The target is a PaaI family thioesterase from Pseudomonadota.

Target sequence: MGAVMRIPAGFEPFQTRAGFVIGCGGFFLHREQPILAMRVGAEHLNSVQIAHGGLLATLADCAFGAILWRQLDTPTPPITVNLNVDYLGAVREGDWLEAHVEVEKNGASFINASCRLKVGERLVLRANGIFTRWKGAPQPTA

Starting binder sequence: NPLFDDLFDGAEFNAKKGLSLEQILLVLYRFFQIQGYSDEYMREFLEQLVGAEIYEEFIRRVQ

The two are predicted to dock like this:
Amino acid sequence: MGAVMRIPAGFEPFQTRAGFVIGCGGFFLHREQPILAMRVGAEHLNSVQIAHGGLLATLADCAFGAILWRQLDTPTPPITVNLNVDYLGAVREGDWLEAHVEVEKNGASFINASCRLKVGERLVLRANGIFTRWKGAPQPTA
Amino acid sequence: NPLFDDLFDGAEFNAKKGLSLEQILLVLYRFFQIQGYSDEYMREFLEQLVGAEIYEEFIRRVQ
């Protein structure tokens, strides 16, 4: 009972106006570590009673957005250009699911990052993302 | 051109990470679309990267 209901130390509700994310039941952002997380409930399950693959991909993409925005000097979250996802394990009702983000290259035009979704020590998803900074398009010289 | 230099650097990184030429071109195409550059400006860069023949085949497939 208590473990299913509790949020691990260091996490706070992720503040967002995005209706899609709110509809997923809300995420939690770690204050210091590059981790976005959620508690998986019955509403997140597919027809065979494991977390929907689309939900896992959503958490990964949101984790990139939240972590890159916090870590980078940018007025808006970076925009996803490419997202590649490998599903490696099942996620079940009650699991505390964490998305761990690592920046691999912080370029002027592109950011490359990786994300690993974990339940405890179990790796359930690996993602690679390519993002672009949005500061308003420069005017072409021609 | 500072922008083009940065885009070449990004393309090289993606190639080293194992992206195919087509994947690299799609990433660049998406970048130009998101950032709002003209088709002519995009063509200028992509032709430098892969040459006119490959560029024209690529653009025909994505339009």
């Amino acid at each position: 009972m208590g473990a299913v209901m509790r949020i691990p130390a260091g996490f706070e509700p992720f503040q967002t106006r995005a209706g899609f994310v709110i509809g997923c039941g809300g995420f939690f952002l770690h204050r210091e570590q590059p981790i976005l997380a959620m508690r998986v409930g019955a509403e997140h399950l597919n027809s065979v009673q494991i977390a929907h693959g689309g939900l896992l991909a959503t958490l990964a993409d949101c984790a990139f957005g939240a972590i890159l925005w916090r870590q980078l000097d940018t007025p808006t979250p970076p925009i996803t250009v490419n997202l590649n996802v490998d599903y490696l394990g099942a996620v079940r009702e009650g699991d505390w699911l964490e998305a761990h983000v690592e920046v691999e290259k912080n370029g002027a035009s592109f950011i490359n990052a990786s994300c690993r979704l974990k339940v405890g020590e179990r790796l359930v998803l690996r993602a690679n993302g390519i993002f672009t900074r949005w500061k308003g398009a420069p005017q072409p010289t021609a | 051109n500072p922008l083009f230099d940065d885009l070449f650097d990004g393309a090289e990184f993606n190639a080293k990470k194992g992206l195919s030429l087509e994947q690299i071109l799609l990433v660049l195409y998406r970048f130009f679309q998101i950032q709002g550059y003209s088709d002519e400006y995009m063509r200028e860069f992509l032709e430098q990267l892969v040459g006119a023949e490959i560029y024209e085949e690529f653009i025909r497939r994505v339009q």

All structures and binding outcomes here come from computational prediction, and none has been measured.

## Design 1: Phe31 to Met

The starting binder is the current lead. Its Phe31, in helix 2, rests against the target's Ser109 and Phe110. Mutating it to Met makes the modelled interface deteriorate sharply, and the binder can no longer be placed reliably. A flexible chain probably covers this patch less well than a broad, rigid ring.

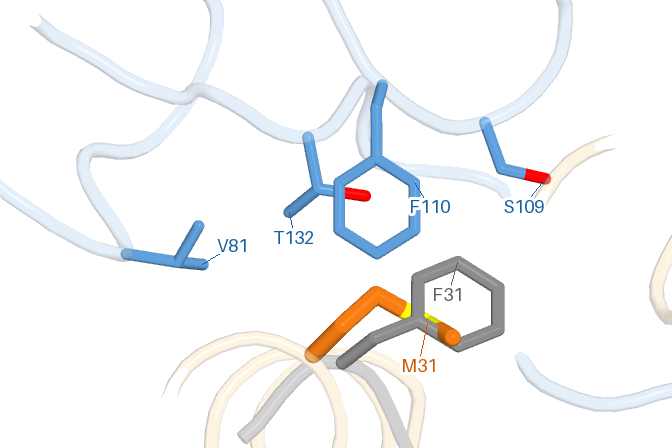
Binder Phe31 to Met beside target Ser109 and Phe110, with the old side chain gray, the new one orange and target residues blue. Only one of the repeated predictions is pictured each time, with dashes for its possible hydrogen bonds; a bond that most other predictions lack is treated as absent in the text.

## Design 2: Tyr41 to Lys

Tyr41, in binder helix 3, only grazes the target's Pro140 and Thr141. With Lys here, the modelled interface is essentially unchanged. The lysine finds no lasting partner, so the position appears peripheral. The current lead keeps Tyr41.

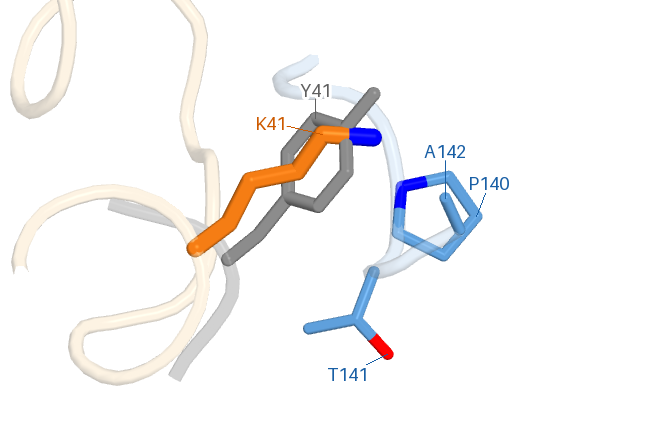
Binder Tyr41 to Lys near target Pro140, Thr141 and Ala142.

## Design 3: Asp9 to Gln, Ile34 to Phe

Asp9, in binder helix 1, forms a salt bridge with the target's Lys105, while Ile34, in helix 2, nestles against target Ile79, Thr132 and Trp134. Changing them to Gln and Phe is strongly disfavored by the calculation. Neutral Gln9 just brushes Lys105, and Phe34 retains only Ile79. Either the lost charge or the ring's poorer fit could be responsible.

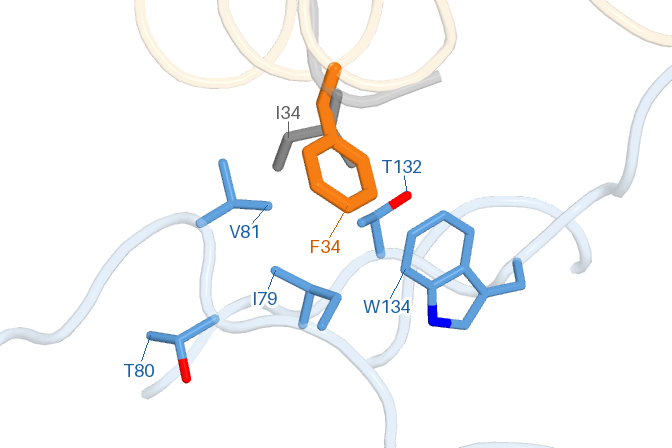
Binder Ile34 to Phe with target Ile79, Thr132 and Trp134.

## Design 4: Tyr37 to Ser

Tyr37 lies in the binder loop after helix 2, in faint contact with the target's Pro140. When it becomes Ser, the modelled interface deteriorates badly and no dependable binding mode emerges. So light a contact does not explain this. The ring may instead support the binder's own fold.

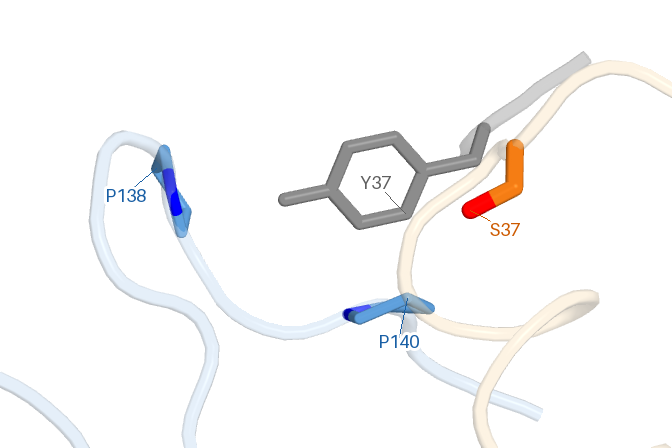
Binder Tyr37 to Ser near target Pro138 and Pro140.

## Design 5: Ile34 to Met

This time binder Ile34, which meets the target's Ile79, Thr132 and Trp134, changes alone, to Met. The calculation strongly disfavors it and leaves the binder's position uncertain. Both side chains are hydrophobic, so shape probably matters: compact, branched isoleucine may fit where a longer chain does not.

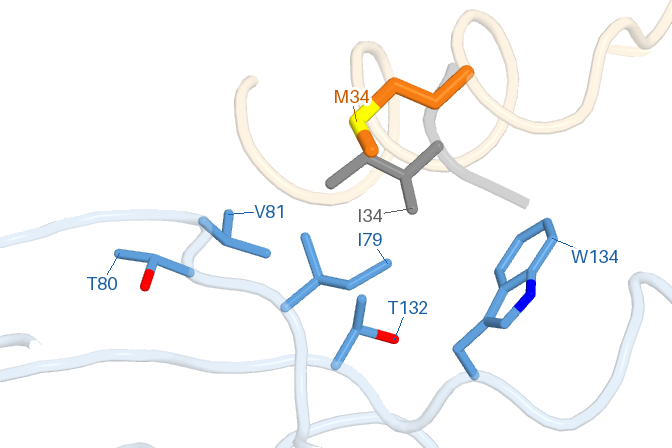
Binder Ile34 to Met, overlaid on the earlier design's pose, with target Ile79, Thr132 and Trp134.

## Design 6: Leu7 to Gln

Leu7, in binder helix 1, leans on the target's Phe110. Substituting Gln brings a large deterioration in the modelled interface, with no credible docking. Glutamine is similar in size, but its polar amide is presumably costly to bury against an aromatic ring.

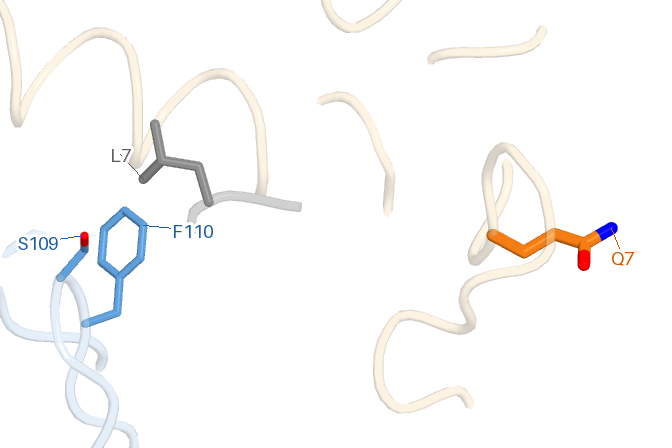
Binder Leu7 to Gln, overlaid on the earlier design's pose, beside target Ser109 and Phe110.

## Design 7: Asp9 to Tyr

Binder Asp9, the salt-bridge partner of the target's Lys105, is replaced by Tyr. This is heavily disfavored, and the prediction settles on no clear complex. Tyrosine removes the negative charge and adds bulk. Since the earlier design with Gln9 also fared poorly, the charge is the likely common factor.

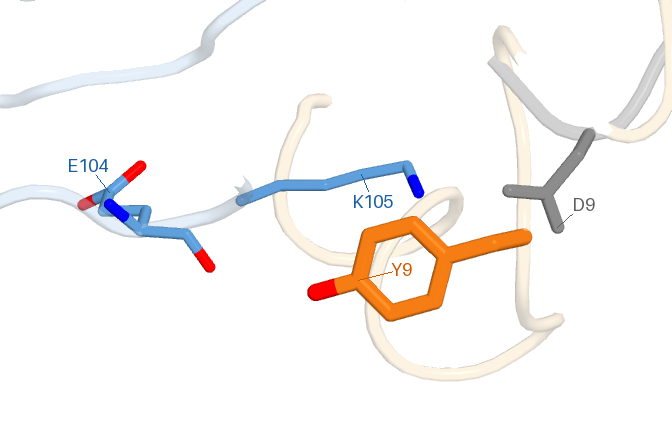
Binder Asp9 to Tyr, overlaid on the earlier design's pose, near target Glu104 and Lys105.

## Design 8: Gln35 to Leu

Gln35, in binder helix 2, hydrogen bonds to the target's Thr132 and to the backbone of Arg133. On mutation to Leu, the modelled interface deteriorates greatly and the binder's placement becomes unreliable. A leucine side chain can make neither bond, and would probably leave those polar target groups covered without a partner.

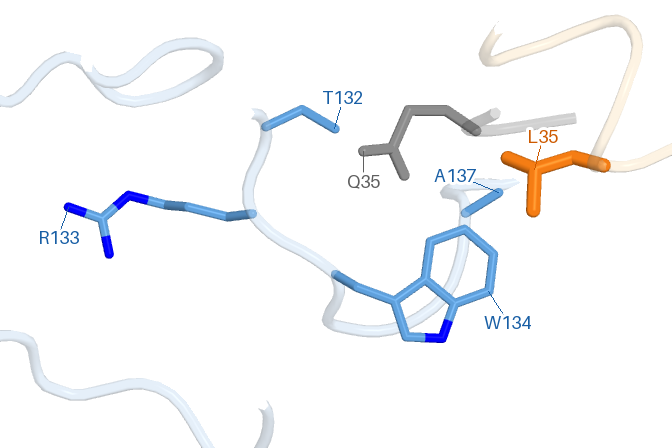
Binder Gln35 to Leu, overlaid on the earlier design's pose, with target Thr132, Arg133 and Trp134.

## Design 9: Phe13 to Lys

The ring of Phe13, in binder helix 1, lies against the target's Lys105 and Asn112. Lys in its place is strongly disfavored, yielding no trustworthy arrangement of the two chains. The mutation removes a flat packing surface and would bring a positive charge near Lys105, and both may hurt.

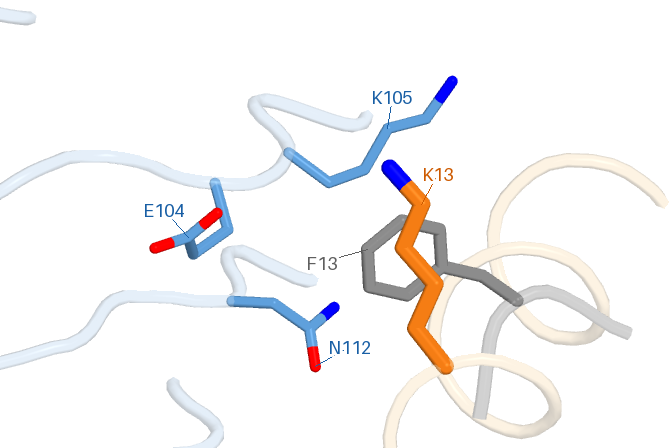
Binder Phe13 to Lys with target Glu104, Lys105 and Asn112.

## Design 10: Asp9 to Gln, Leu28 to Arg

Binder Asp9, paired with the target's Lys105, becomes Gln, and Leu28, which meets target Phe110 from helix 2, becomes Arg. The modelled interface deteriorates severely, with no convincing fit. The pair removes a salt-bridge partner and introduces a charge at a hydrophobic contact, and their costs cannot be separated. The starting binder remains the current lead.

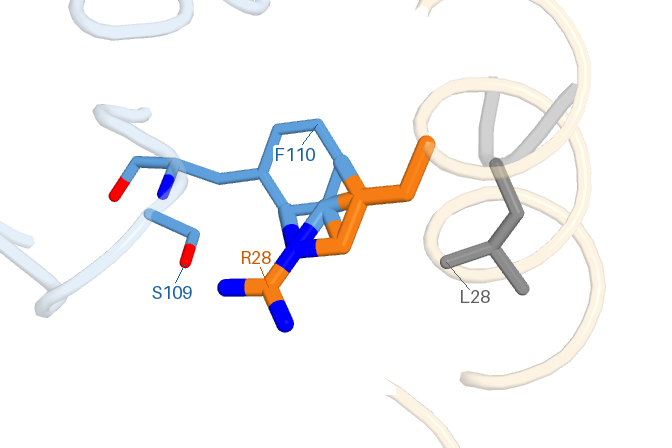
Binder Leu28 to Arg beside target Ser109 and Phe110.

## Design 11: Phe13 to Tyr, Gln35 to His

Binder Phe13, against the target's Lys105 and Asn112, becomes Tyr. Gln35, hydrogen bonded to target Thr132 and the Arg133 backbone, becomes His. The modelled interface improves, and both mutations enter the current lead.

Tyr13 keeps the same neighbors. His35 preserves the hydrogen bonds and also presses against Thr132, so its ring plausibly adds packing without giving up polarity, though this design cannot divide the credit. The gain comes despite the loss of a salt bridge between binder Lys17 and target Glu104.

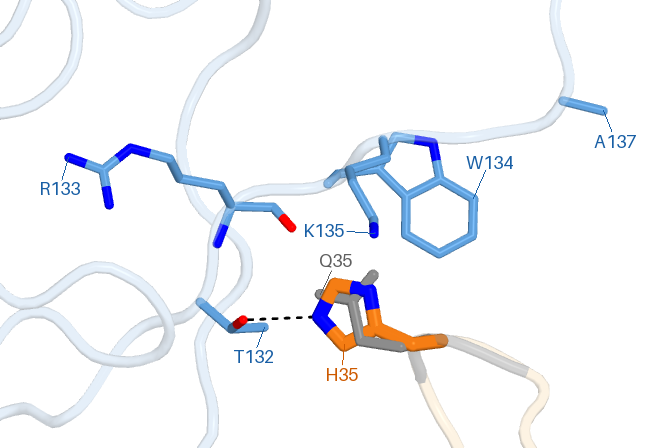
Binder Gln35 to His with target Thr132, Arg133 and Trp134.

## Design 12: Tyr13 to Phe, His35 to Asn

Binder Tyr13, beside the target's Lys105 and Asn112, returns to Phe, while His35, which engages target Thr132 and Arg133, becomes Asn. The calculation disfavors the pair.

Phe13 keeps those neighbors and adds target Glu104, and binder Lys17 regains its salt bridge. Asn35, however, holds only the hydrogen bond to Thr132, and binder Asp6 stops packing against target Ser109. The reduced contact at position 35 is a plausible cause, although both mutations may contribute.

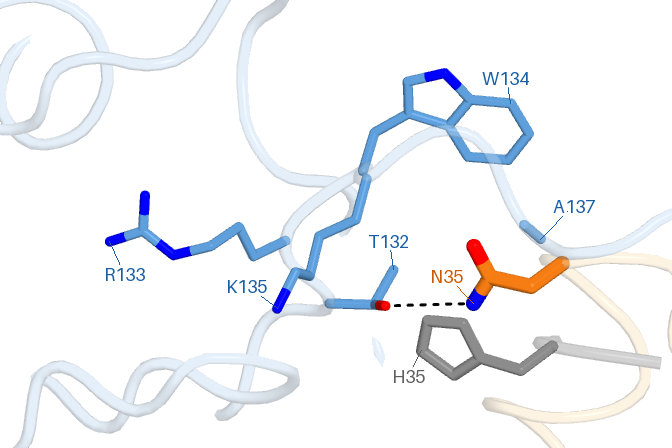
Binder His35 to Asn with target Thr132, Arg133 and Trp134.

## Design 13: Phe31 to Leu

Binder Phe31, in contact with the target's Ser109 and Phe110, is mutated to Leu, and the modelled interface deteriorates. Leu31 reaches both residues, but binder His35 loses its packing against target Thr132. The restored Lys17 salt bridge and closer contact between binder Tyr41 and target Pro140 do not compensate. As with Met, hydrophobicity alone seems an inadequate substitute for the ring.

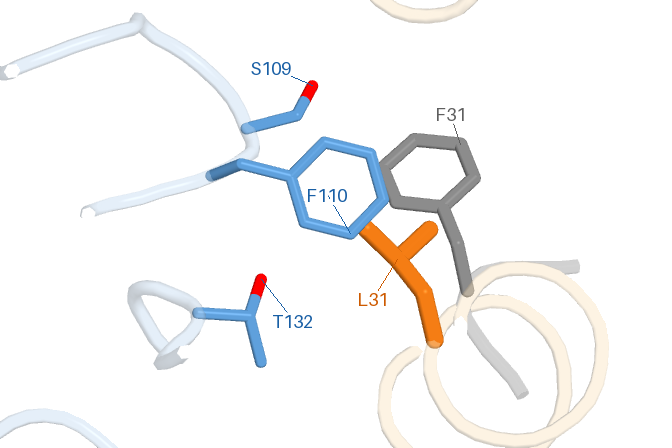
Binder Phe31 to Leu with target Ser109, Phe110 and Thr132.

## Design 14: Tyr13 to Phe, Phe31 to Met

Binder Tyr13, against the target's Lys105 and Asn112, becomes Phe, and Phe31, against target Ser109 and Phe110, becomes Met. The combination is disfavored.

Phe13 again adds target Glu104 and the Lys17 salt bridge returns, but Met31 touches only Phe110, a likely weakness. Binder Asp6 trades its packing against Ser109 for a hydrogen bond to the backbone of target Ala108. This sequence differs from design 1 only by His35, yet it docks in a defined way, which suggests that the histidine helps anchor the binder.

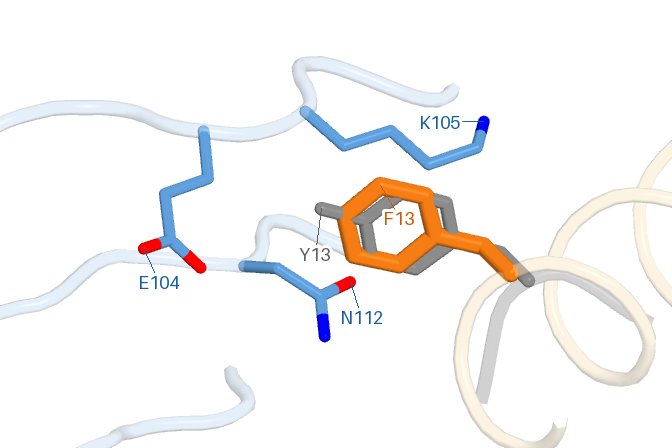
Binder Tyr13 to Phe with target Glu104, Lys105 and Asn112.

## Design 15: Gly10 to Ala

Gly10, in binder helix 1, comes just within reach of the target's Phe110. Mutating it to Ala is favored by the calculation, and this design becomes the current lead, retaining Tyr13 and His35. Ala10 now sits against Phe110, while binder Asp6 loses its packing with target Ser109. The added methyl probably fills a small gap, and alanine may also steady the helix, as it generally does in place of glycine.

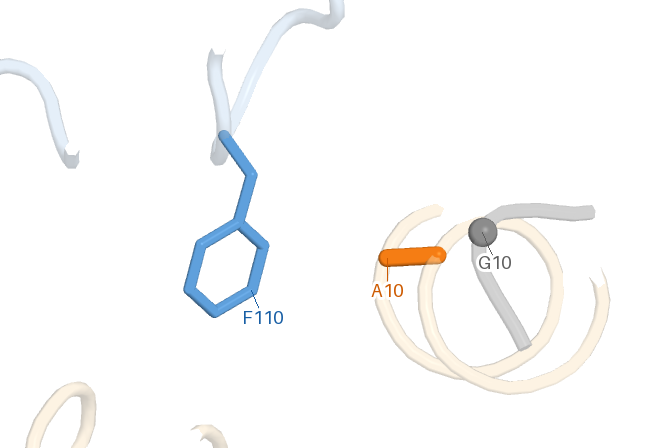
Binder Gly10 to Ala beside target Phe110.

## Design 16: Asn14 to Leu

Asn14, in binder helix 1, hydrogen bonds to the target's Asn112. With Leu there, the modelled interface deteriorates. Leu14 finds target Ile130, but the hydrogen bond is gone, as is the salt bridge from binder Asp9 to target Lys105. The short amide may help position helix 1 in a way that a hydrophobic contact cannot.

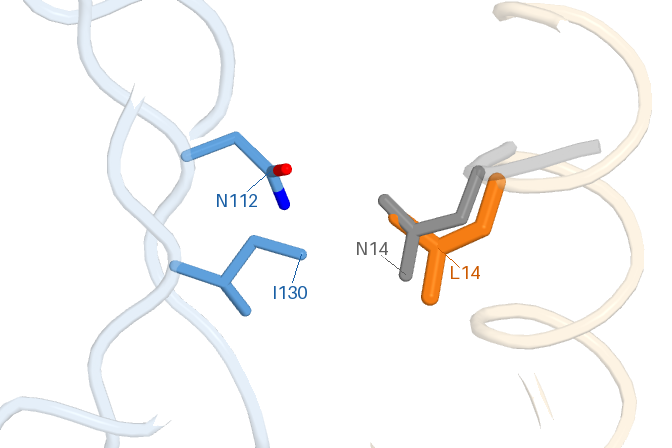
Binder Asn14 to Leu with target Asn112 and Ile130.

## Design 17: His35 to Asn

In the current lead, binder His35 lies against the target's Thr132 and Trp134 and hydrogen bonds to Thr132 and the Arg133 backbone. Changing it alone to Asn is disfavored. Asn35 still bonds to Thr132 and switches to the backbone of target Lys135, but the packing disappears. Hydrogen bonding alone therefore seems to fall short of what the ring provides.

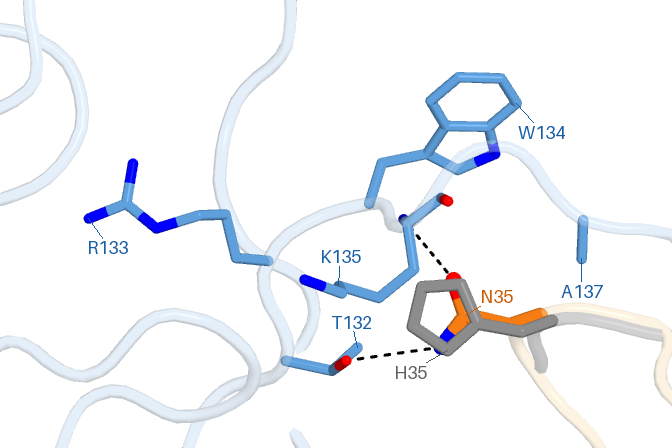
Binder His35 to Asn with target Thr132, Arg133, Trp134 and Lys135.

## Design 18: Asn14 to Arg, Tyr37 to Trp

Binder Asn14, the partner of the target's Asn112, becomes Arg. Loop residue Tyr37, which has no persistent target contact in the current lead, becomes Trp. The modelled interface deteriorates steeply, leaving the docking unresolved. Arginine may be too long for its site, or tryptophan may disturb the loop. Both positions have already proved sensitive, so neither can be singled out.

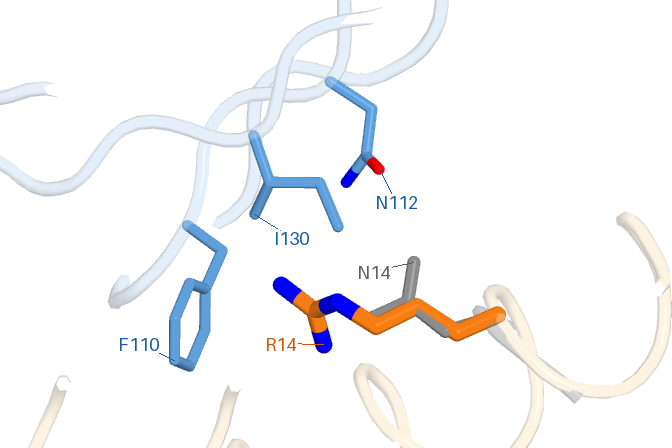
Binder Asn14 to Arg with target Phe110, Asn112 and Ile130.

## Design 19: Asn14 to Lys, Tyr41 to Glu

Binder Asn14, hydrogen bonded to the target's Asn112, becomes Lys, and Tyr41, now without a regular target partner, becomes Glu. The calculation strongly disfavors this design.

Lys14 lies along target Phe110 and Ile130 instead of bonding to Asn112, the Asp9 salt bridge to target Lys105 is lost, and Glu41 makes no stable contact. Position 14 is the likelier cause, since Leu there cost the same interactions, but Glu41 is untested alone.

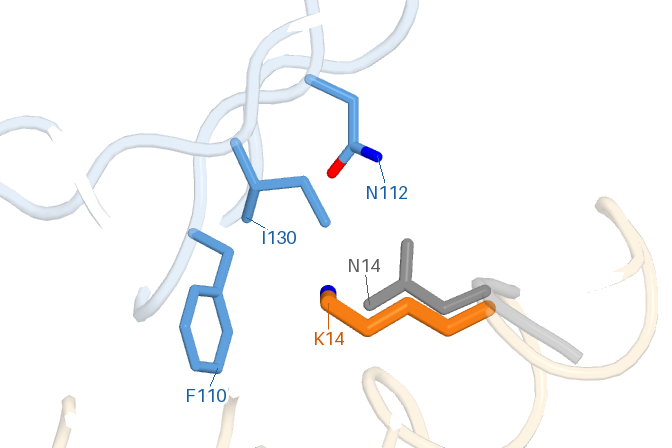
Binder Asn14 to Lys with target Phe110, Asn112 and Ile130.

## The final design

The best design overall is design 15, which carries Gly10 to Ala, Phe13 to Tyr and Gln35 to His. Its interface is confidently predicted, and the calculation favors it by a wide margin over the starting binder.

Final binder sequence: NPLFDDLFDAAEYNAKKGLSLEQILLVLYRFFQIHGYSDEYMREFLEQLVGAEIYEEFIRRVQ

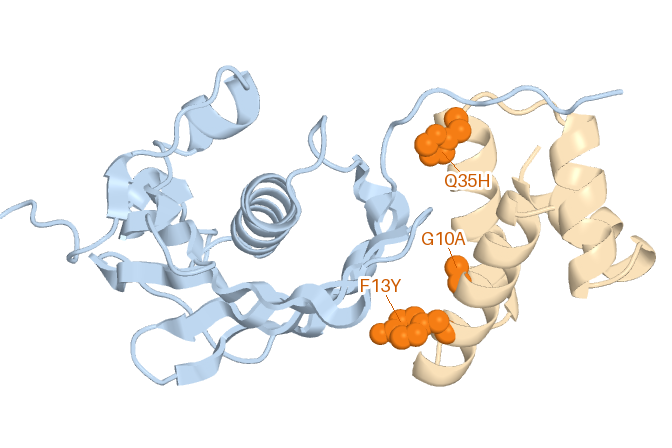
The final complex, with the target pale blue, the binder pale orange and the side chains that differ from the start as orange spheres.

## What this target wants

The predictions favor a close hydrophobic fit around the target's Phe110, supplied by binder Leu7, Ala10, Val27, Leu28 and Phe31. Alanine is preferred to glycine at 10, and the aromatic ring to Leu or Met at 31. Nearby, binder Ile34 suits target Ile79, Thr132 and Trp134. Binder Val27 and Arg30 also cover target Val81, and Asp6 hydrogen bonds to target Ser109, though these positions were never varied.

Around that patch, the predictions favor specific partners from the binder: an acidic residue at 9 for target Lys105, an aromatic ring at 13 against Lys105 and Asn112, and Asn14 to hydrogen bond with Asn112. At 35 they favor histidine, which both packs and hydrogen bonds around target Thr132, Arg133 and Trp134.

The changes to avoid, on these calculations, are polar or charged groups in the hydrophobic patch, longer or bulkier residues at 34, loss of the charge at 9, lysine at 13, and leucine in place of the hydrogen-bonding residues at 14 and 35. Binder Tyr37 is best retained despite its scant contact, while the salt bridge from binder Lys17 to target Glu104 appears dispensable.